Biochemist: The residue that stands out at this site is a helical leucine, with antibody side chains gathered around it. The target is a helix-turn-helix domain-containing protein from Mitsuokella, possibly just one domain of it, and the binder is an antibody Fv.

Target: MEINVVAVRLAMANKGMTLTQLAKKAHISQQTACRYVTHGGNGSAPTFYKIGKALGVEPSSLVLVRQ

Starting Fv: VH: QVQLVQSGAEVKKPGSSVKVSCKASGGSLSDLRISWVRQAPGQGLEWMGWILPGEDLINYAQKFQGRVIITADESSNTAYMELNSLKSEDTAVYYCAKGQQKRTALGGYPFTGALDIWGQGTMVTVSS VL: DIVLTQTPLSLPVSLGDQASISCRSSQSLLDTSGNTYLHWYLQKPGQSPKLLIYKVSNRASGVPDRFSGSGSGTDFTLKISRVEAEDLGVYFCSQGYNQLLATFGAGTKLELK

The predicted pose of the binder on its target:
């Protein structure tokens, strides 16, 4: 599953949440949070769920859908 | 109250480009999300993309990826939409519109996804 | 992509009638966080679209209480309790899936019989 960085950053902006606050609330490392917020690439279903819950959005909305 | 005023009508030849401006007043562009929506004559609404200048975020509709460039100039409080490689099918009224934000009990000031303030529209006609 | 299907495409009415417009989504718009980003717009002849209802049932500022929205999942309805002349025009439903994308229905033209 590919990370949609724009989706993650928009959801953070909606909450006024920093990268550090996201990592804390989602119970993930800052390194993992940085990958979802800045770098992109492949993510895991458990981590998408944690980030989605922390941001109050559906986890599937954070997955990049190509087509 | 925020208002959006767009540039005037344009007539273009196929293969050329158009750049439509959208000047905000009554608020800072850096606090707004500006979406671009077009409407061909007698047809419905088609979303093209948005820009959130304060966060340096842009998102494009897949149909327009590679042909549309959405930018913002915060010093002039103006957003722009440039559409390249124009075809007759691009003849439409082009609107800019502001994203609606509402406070929630969960905190923040999220976008609802709705467009609550619209520019007057800019007619772009593409003909040989 | 999410497709919104509006019915009817044309709705002839008399002034004072109740009007009902349907919007059906190709997939559920209810997310696991309880958000539903379904909106309604009115475009009067020669004008820009105007927001009427956001997030299913919330009236936008300045919209009369004769307009109401309802629905969930895939099926949504806009109702006008008593149609006035100023209500004539084309009604669009829209979805703002996770606030990233937008799609619009094809429109329903509310017109006099």
């Amino acid at each position: 599953m590919e990370i949609n960085v724009v989706a993650v950053r928009l959801a953070m902006a909606n909450k006024g949440m920093t990268l550090t606050q996201l990592a804390k609330k989602a119970h993930i490392s800052q390194q993992t949070a940085c990958r979802y917020v800045t770098h992109g690439g492949n993510g895991s279903a458990p981590t998408f769920y944690k980030i989605g819950k922390a941001l109050g959005v559906e986890p599937s909305s954070l997955v990049l859908v190509r087509q | 109250q925020v208002q959006l005023v767009q540039s005037g009508a344009e007539v273009k030849k196929p293969g050329s480009s158009v750049k439509v401006s959208c000047k905000a007043s009554g608020g800072s562009l850096s606090d707004l999300r500006i979406s671009w929506v077009r409407q061909a004559p007698g047809q419905g609404l088609e979303w093209m993309g948005w820009i959130l200048p304060g966060e340096d975020l842009i998102n494009y509709a897949q149909k327009f990826q590679g042909r549309v460039i959405i930018t913002a100039d915060e010093s002039s409080n103006t957003a722009y939409m440039e559409l390249n490689s124009l075809k007759s099918e691009d003849t439409a009224v082009y609107y800019c519109a502001k994203g609606q934000q509402k406070r929630t009990a969960l905190g923040g000031y999220p976008f609802t996804g709705a467009l609550d303030i619209w520019g007057q529209g800019t007619m772009v006609t593409v003909s040989s | 992509d999410i497709v919104l299907t509006q019915t009817p495409l044309s709705l002839p009415v008399s002034l004072g009638d109740q009007a009902s417009i349907s919007c059906r989504s190709s997939q559920s718009l209810l997310d696991t966080s309880g958000n539903t980003y379904l909106h309604w717009y009115l475009q009067k002849p020669g004008q820009s679209p105007k927001l009427l209802i956001y997030k299913v049932s919330n009236r936008a500022s300045g919209v009369p209480d004769r307009f109401s929205g309802s629905g969930s999942g895939t099926d949504f309805t806009l109702k006008i309790s008593r149609v006035e002349a100023e209500d004539l025009g084309v009604y669009f439903c829209s979805q703002g899936y996770n606030q990233l994308l937008a799609t619009f229905g094809a429109g329903t033209k509310l017109e006099l019989k």

Numbering runs sequentially along each chain, not by an antibody scheme. How does the Fv sit?

Structural biologist: Every structure and binding effect here is a computational prediction, with no experimental measurement behind it. That leucine is the target's L10. With target V6 and A7, it forms a nonpolar patch covered by VH W50, L57 and F111 and VL L100. Further along the helix, target N14 meets VH 109 to 111 in CDR-H3. VL S33 hydrogen-bonds to the backbone of target G56, in a loop.

Biochemist: What is the predicted verdict on VL L100→R?

Structural biologist: Strongly detrimental. The CDR-L3 leucine rests against target V6, A7 and L10, whereas the arginine mutant has no reliable docked arrangement. Burying a charge against those hydrocarbon side chains is probably costly.

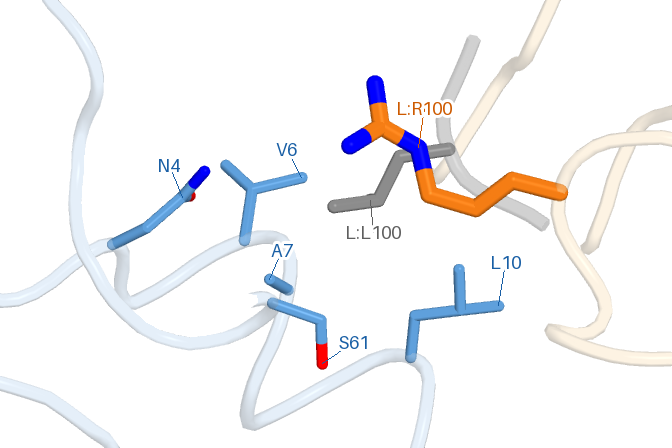
VL L100→R near target V6, A7 and L10, with the old side chain in gray, the new one in orange and target residues in blue. The close-ups each come from a single predicted structure, whose polar contacts are dashed; the text goes by what most predictions agree on, which may be fewer bonds.

Biochemist: Tell me whether the VH L57→Q mutant is predicted to gain or lose affinity.

Structural biologist: It loses a great deal. This CDR-H2 leucine lies against target R9 and L10, and with glutamine the binding mode becomes uncertain. The residues are similar in size, so I suspect the amide, which would shed water without finding a good partner.

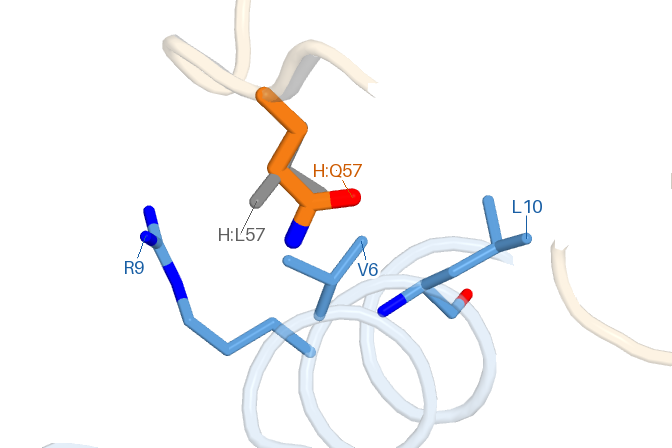
VH L57→Q laid onto the earlier design's pose, beside target V6, R9 and L10.

Biochemist: What happens to modelled binding if we go with VL L100→W?

Structural biologist: It gets much weaker. Leucine's fit against target V6, A7 and L10 gives way to a complex that cannot be placed with confidence. Tryptophan is hydrophobic too, but its broad, rigid ring may be too large for the space.

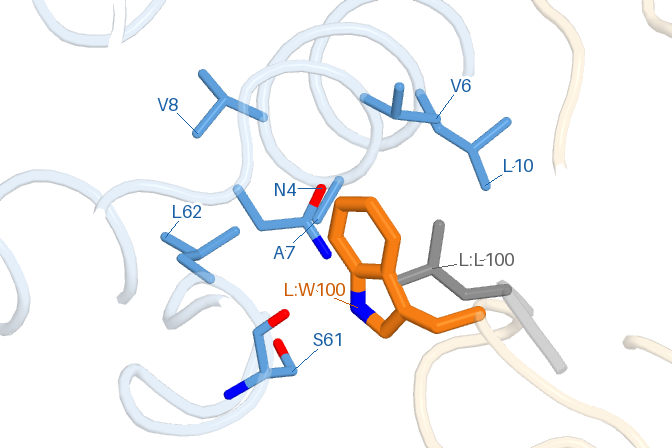
VL L100→W laid onto the earlier design's pose, near target V6, A7, L10 and S61.

Biochemist: Does VH I58→N sacrifice binding strength?

Structural biologist: No, predicted strength is about the same. Isoleucine and asparagine both merely graze target V6. Although it adjoins VH L57, this position seems too peripheral for polarity to matter much. The substitution is not kept, so the starting Fv remains the current lead.

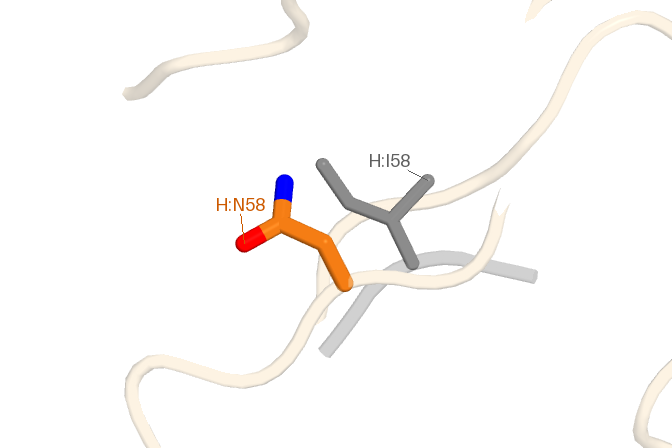
VH I58→N, with no target residue close enough to be drawn.

Biochemist: Is VH W50→V + VH F111→K harmful or helpful?

Structural biologist: Very harmful, according to the prediction. VH W50 covers target V6 and L10, while VH F111 touches L10 and hydrogen-bonds to N14 through its backbone. The mutant has no dependable pose. Valine could leave a cavity and lysine could bring charge up to the nonpolar patch, but I cannot divide the blame.

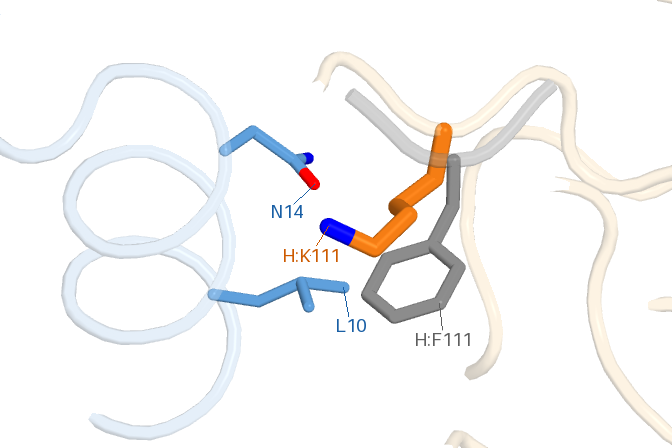
VH F111→K laid onto the earlier design's pose, with target L10 and N14.

Biochemist: Is VH Y109→S expected to be affinity-enhancing or affinity-reducing?

Structural biologist: Expected to be neither. The tyrosine makes a backbone-to-backbone hydrogen bond with target N14. Serine instead sits against N14 and hydrogen-bonds through its hydroxyl. One polar contact may simply compensate for the other in this version of the loop. The current lead keeps its tyrosine.

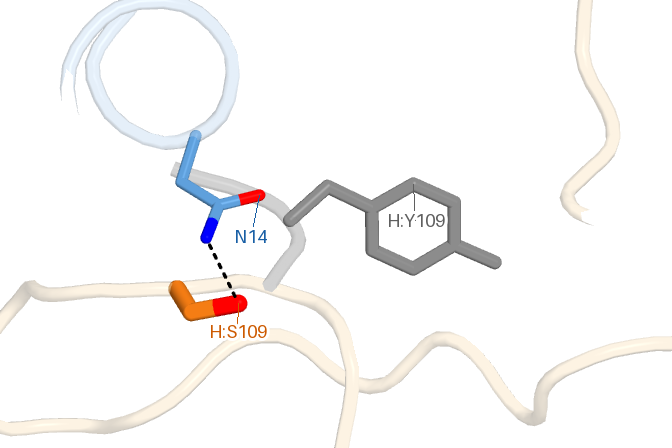
VH Y109→S beside target N14, with the old binder laid onto the new pose.

Biochemist: And the verdict on VH G108→H + VL L100→A?

Structural biologist: Predicted to be severely detrimental. VH G108 only brushes target N14 and K15, while VL L100 covers V6, A7 and L10. With both replaced, no convincing complex emerges. Alanine probably leaves the patch underfilled, though histidine might also crowd or reshape CDR-H3. Neither substitution is isolated.

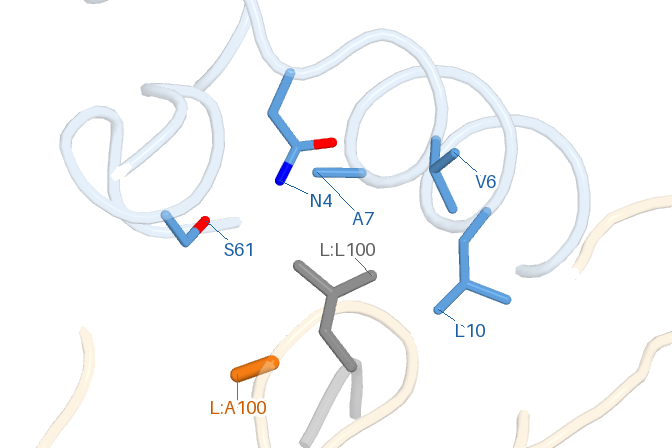
VL L100→A laid onto the earlier design's pose, facing target V6, A7 and L10.

Biochemist: Does the VH P110→Q + VL T32→S mutant gain or lose affinity?

Structural biologist: It gains substantially in the prediction and becomes the current lead, with both substitutions carried forward. The proline simply leans on target N14. Glutamine bonds backbone to backbone with N14, its backbone also hydrogen-bonds to the N14 side chain, and its own side chain reaches the N14 backbone. Neighbouring VH Y109 now rests on target A13 and forms a backbone bond with it. In CDR-L1, VL T32 hardly reaches target E58, whereas the serine's backbone hydrogen-bonds to it.

Proline has no backbone NH and restricts a loop's shape, so replacing it plausibly lets CDR-H3 satisfy the polar groups at the end of the helix. Still, the gain belongs to the pair.

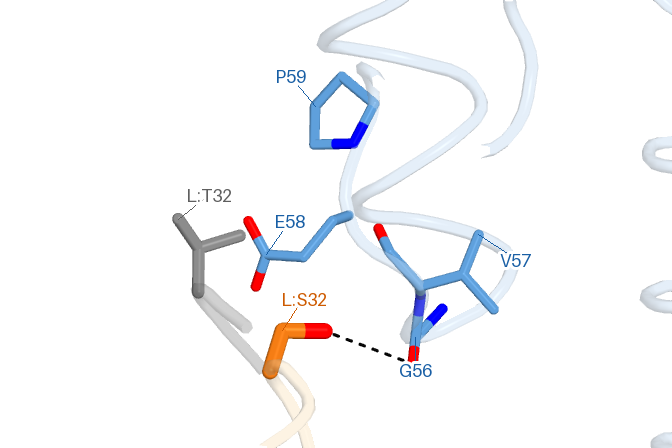
VL T32→S beside target G56, V57, E58 and P59.

Biochemist: From there, what happens with VH Q110→V + VL S32→G?

Structural biologist: Predicted binding falls sharply. The current lead bonds to target N14 and E58 through these positions, and the mutant has no trustworthy pose. Valine cannot make glutamine's side-chain hydrogen bond, and glycine may loosen CDR-L1. Either could be responsible.

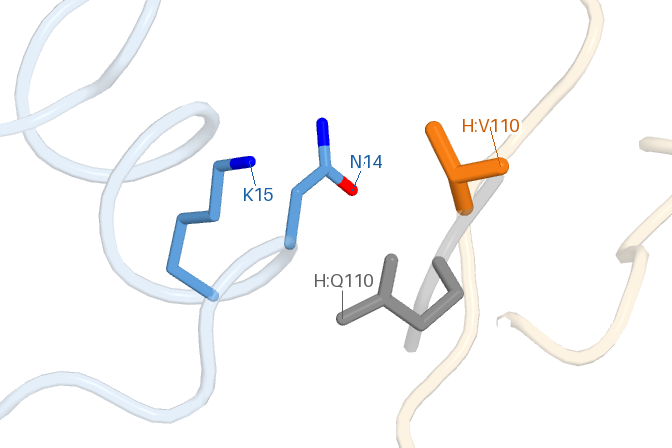
VH Q110→V next to target N14 and K15.

Biochemist: Does VH L57→I sacrifice any strength?

Structural biologist: Yes, a lot of predicted strength. Leucine contacts target R9 and L10, but here isoleucine keeps only R9. The two are isomers, with isoleucine branching closer to the backbone, so I infer that this position reads shape as well as hydrophobicity.

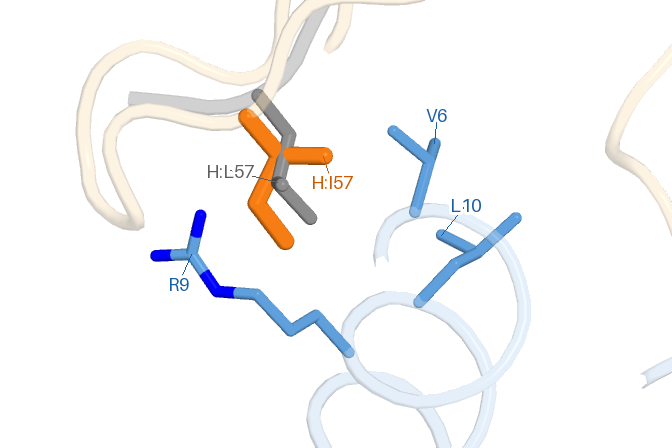
VH L57→I alongside target V6, R9 and L10.

Biochemist: Is VH L57→K + VH Y109→N helpful or harmful?

Structural biologist: Markedly harmful, apparently, in the model. Before the change, VH L57 lies on target R9 and L10, and VH Y109 rests on A13 and makes backbone bonds with A13 and N14. Afterwards the docking is unresolved. Lysine would put positive charge near R9, and asparagine may cover A13 less well, but their effects cannot be separated.

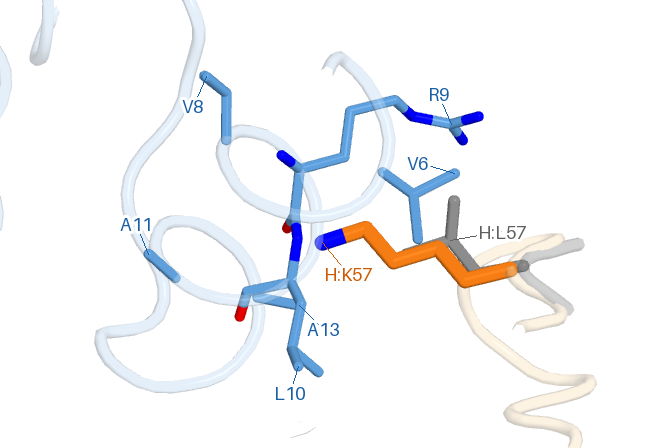
VH L57→K laid onto the earlier design's pose, near target V6, R9, L10 and A13.

Biochemist: Should we expect VH L57→F + VH G108→Q to enhance or reduce affinity?

Structural biologist: It is expected to reduce it greatly. VH L57 fits against target R9 and L10, and VH G108 skims A13 through G16. The mutant yields no credible arrangement. Both replacements add bulk, so crowding is a reasonable guess at either site, and glycine may also allow a loop conformation that glutamine resists.

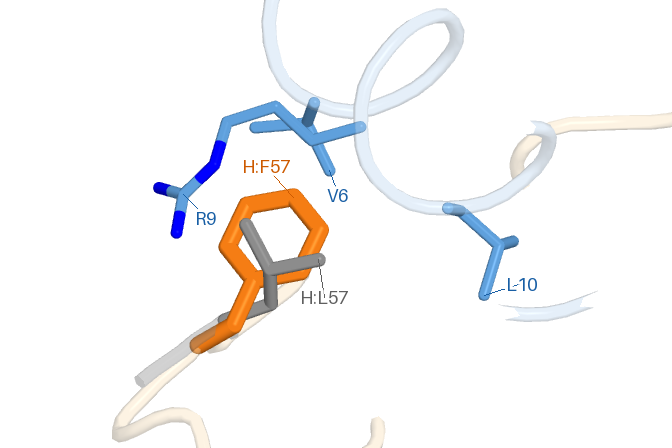
VH L57→F laid onto the earlier design's pose, with target V6, R9 and L10.

Biochemist: Your verdict on VH L57→I + VL S32→V?

Structural biologist: Heavily detrimental, as computed. Valine settles against target G56 and V57 in place of serine's backbone bond to E58. This time isoleucine retains contact with both R9 and L10, so a missing L10 contact cannot be a general explanation for the isoleucine mutants. Since VH L57→I is already costly alone, this says little about the valine.

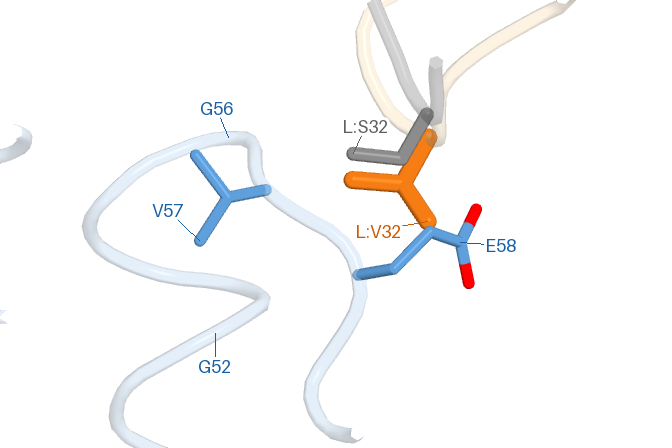
VL S32→V near target G52, G56, V57 and E58.

Biochemist: Tell me whether affinity rises or falls with VH L57→K + VL S32→G.

Structural biologist: It is predicted to fall a long way. Leucine's contacts with target R9 and L10 and serine's bond to E58 give way to an ill-defined complex. Charge repulsion and a floppier CDR-L1 are both plausible. Each substitution has appeared in another unfavorable pair, but neither alone.

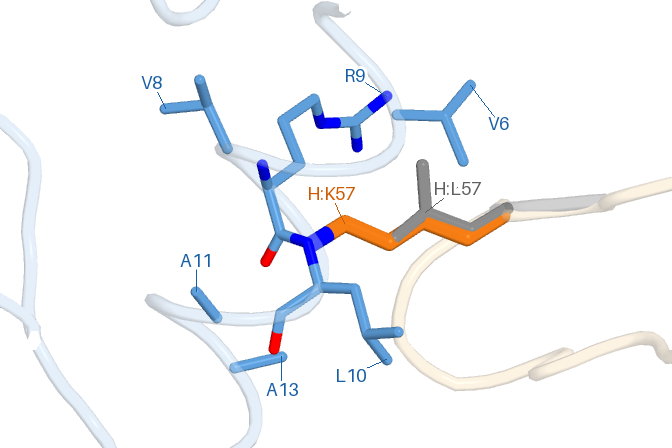
VH L57→K laid onto the earlier design's pose, facing target V6, R9, L10 and A13.

Biochemist: What does VH E55→Q + VH L57→I do to binding?

Structural biologist: It becomes much weaker in the model. Like the glutamate, VH Q55 touches target A13 and bonds to R9 through its backbone. Isoleucine contacts R9 but not L10. Further away, VH Q110 loses its hydrogen bonds to target N14, which suggests that changes in CDR-H2 can unsettle CDR-H3. Removing a negative charge near R9 might contribute, but the isoleucine could account for the drop by itself.

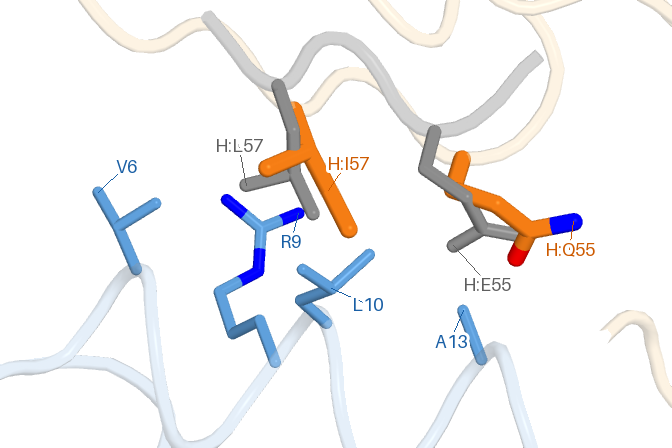
VH E55→Q + VH L57→I with target V6, R9, L10 and A13.

Biochemist: Does VH F111→L sacrifice binding strength?

Structural biologist: No, predicted strength improves, and this mutant becomes the current lead. Phenylalanine presses against target L10 and N14, with a backbone hydrogen bond to N14. Leucine keeps that bond but gives up the packing, so the contacts do not explain the gain. Perhaps a smaller, still nonpolar side chain lets the loop sit more comfortably.

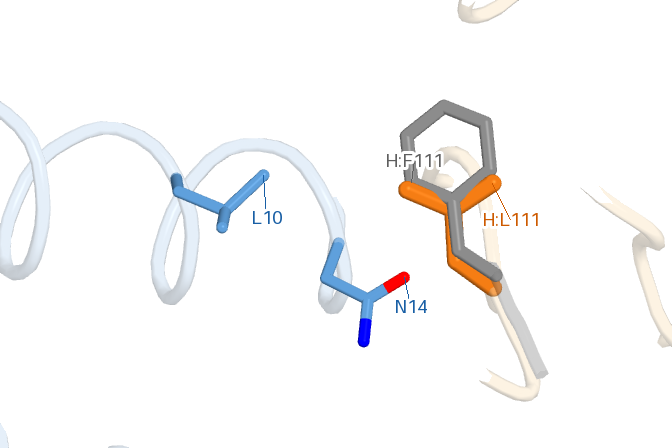
VH F111→L beside target L10 and N14.

Biochemist: Is VH Y109→R harmful or helpful?

Structural biologist: Very harmful, the prediction suggests. Arginine keeps the backbone bond to target A13, but loses tyrosine's packing on A13 and its backbone bond to N14. The hydrogen bonds from VH Q110 to N14 disappear as well. Serine was tolerated before VH Q110 was present, so tyrosine is not necessarily unique. More likely, the long, charged side chain disturbs this particular loop arrangement.

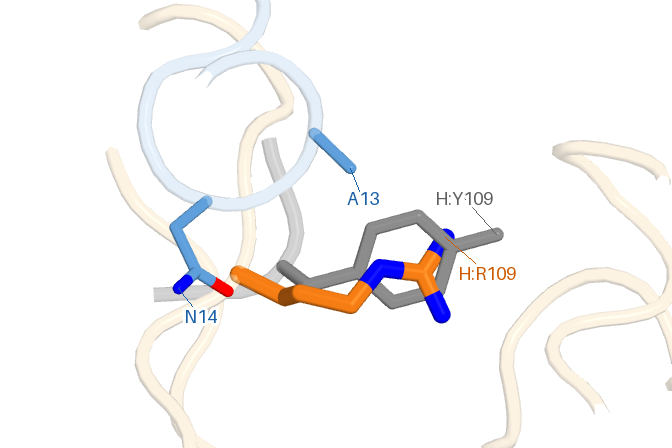
VH Y109→R near target A13 and N14.

Biochemist: Which design comes out best overall?

Structural biologist: The one carrying VH P110→Q + VH F111→L + VL T32→S. Its predicted binding is far better than the starting Fv's, and its modelled interface is confident.

Final Fv: VH: QVQLVQSGAEVKKPGSSVKVSCKASGGSLSDLRISWVRQAPGQGLEWMGWILPGEDLINYAQKFQGRVIITADESSNTAYMELNSLKSEDTAVYYCAKGQQKRTALGGYQLTGALDIWGQGTMVTVSS VL: DIVLTQTPLSLPVSLGDQASISCRSSQSLLDSSGNTYLHWYLQKPGQSPKLLIYKVSNRASGVPDRFSGSGSGTDFTLKISRVEAEDLGVYFCSQGYNQLLATFGAGTKLELK

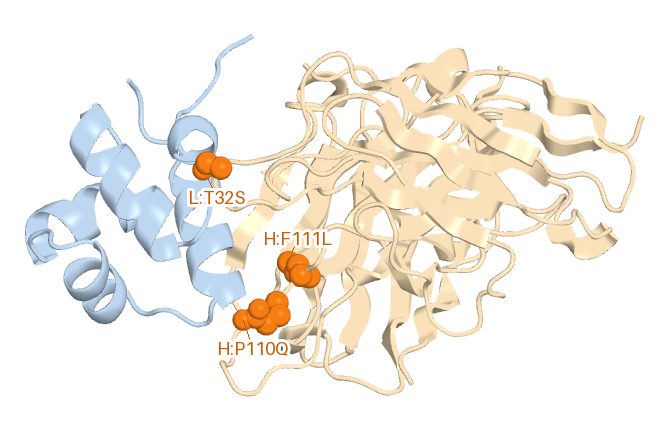
The whole final complex, with the target in pale blue, the binder in pale orange and side chains that differ from the start as orange spheres.

Biochemist: So what does this target want from a binder?

Structural biologist: The predictions favor closely fitted nonpolar cover for target V6, A7 and L10, supplied by leucines at VL 100 and VH 57 alongside VH W50, which was never changed alone. At target A13 and N14, they favor a hydrogen-bonding CDR-H3, with tyrosine at VH 109, glutamine at 110 and leucine rather than phenylalanine at 111.

Around the target's G56 to E58 loop, the favored design uses small polar residues. VL S33 bonds to the G56 backbone, and VL S32 bonds to E58 through both backbone and side chain, although that serine's separate contribution is unknown.

The predictions argue against arginine or tryptophan at VL 100, against glutamine or even isoleucine at VH 57, and against changes, such as arginine at VH 109, that pull CDR-H3 out of its hydrogen bonds with target N14.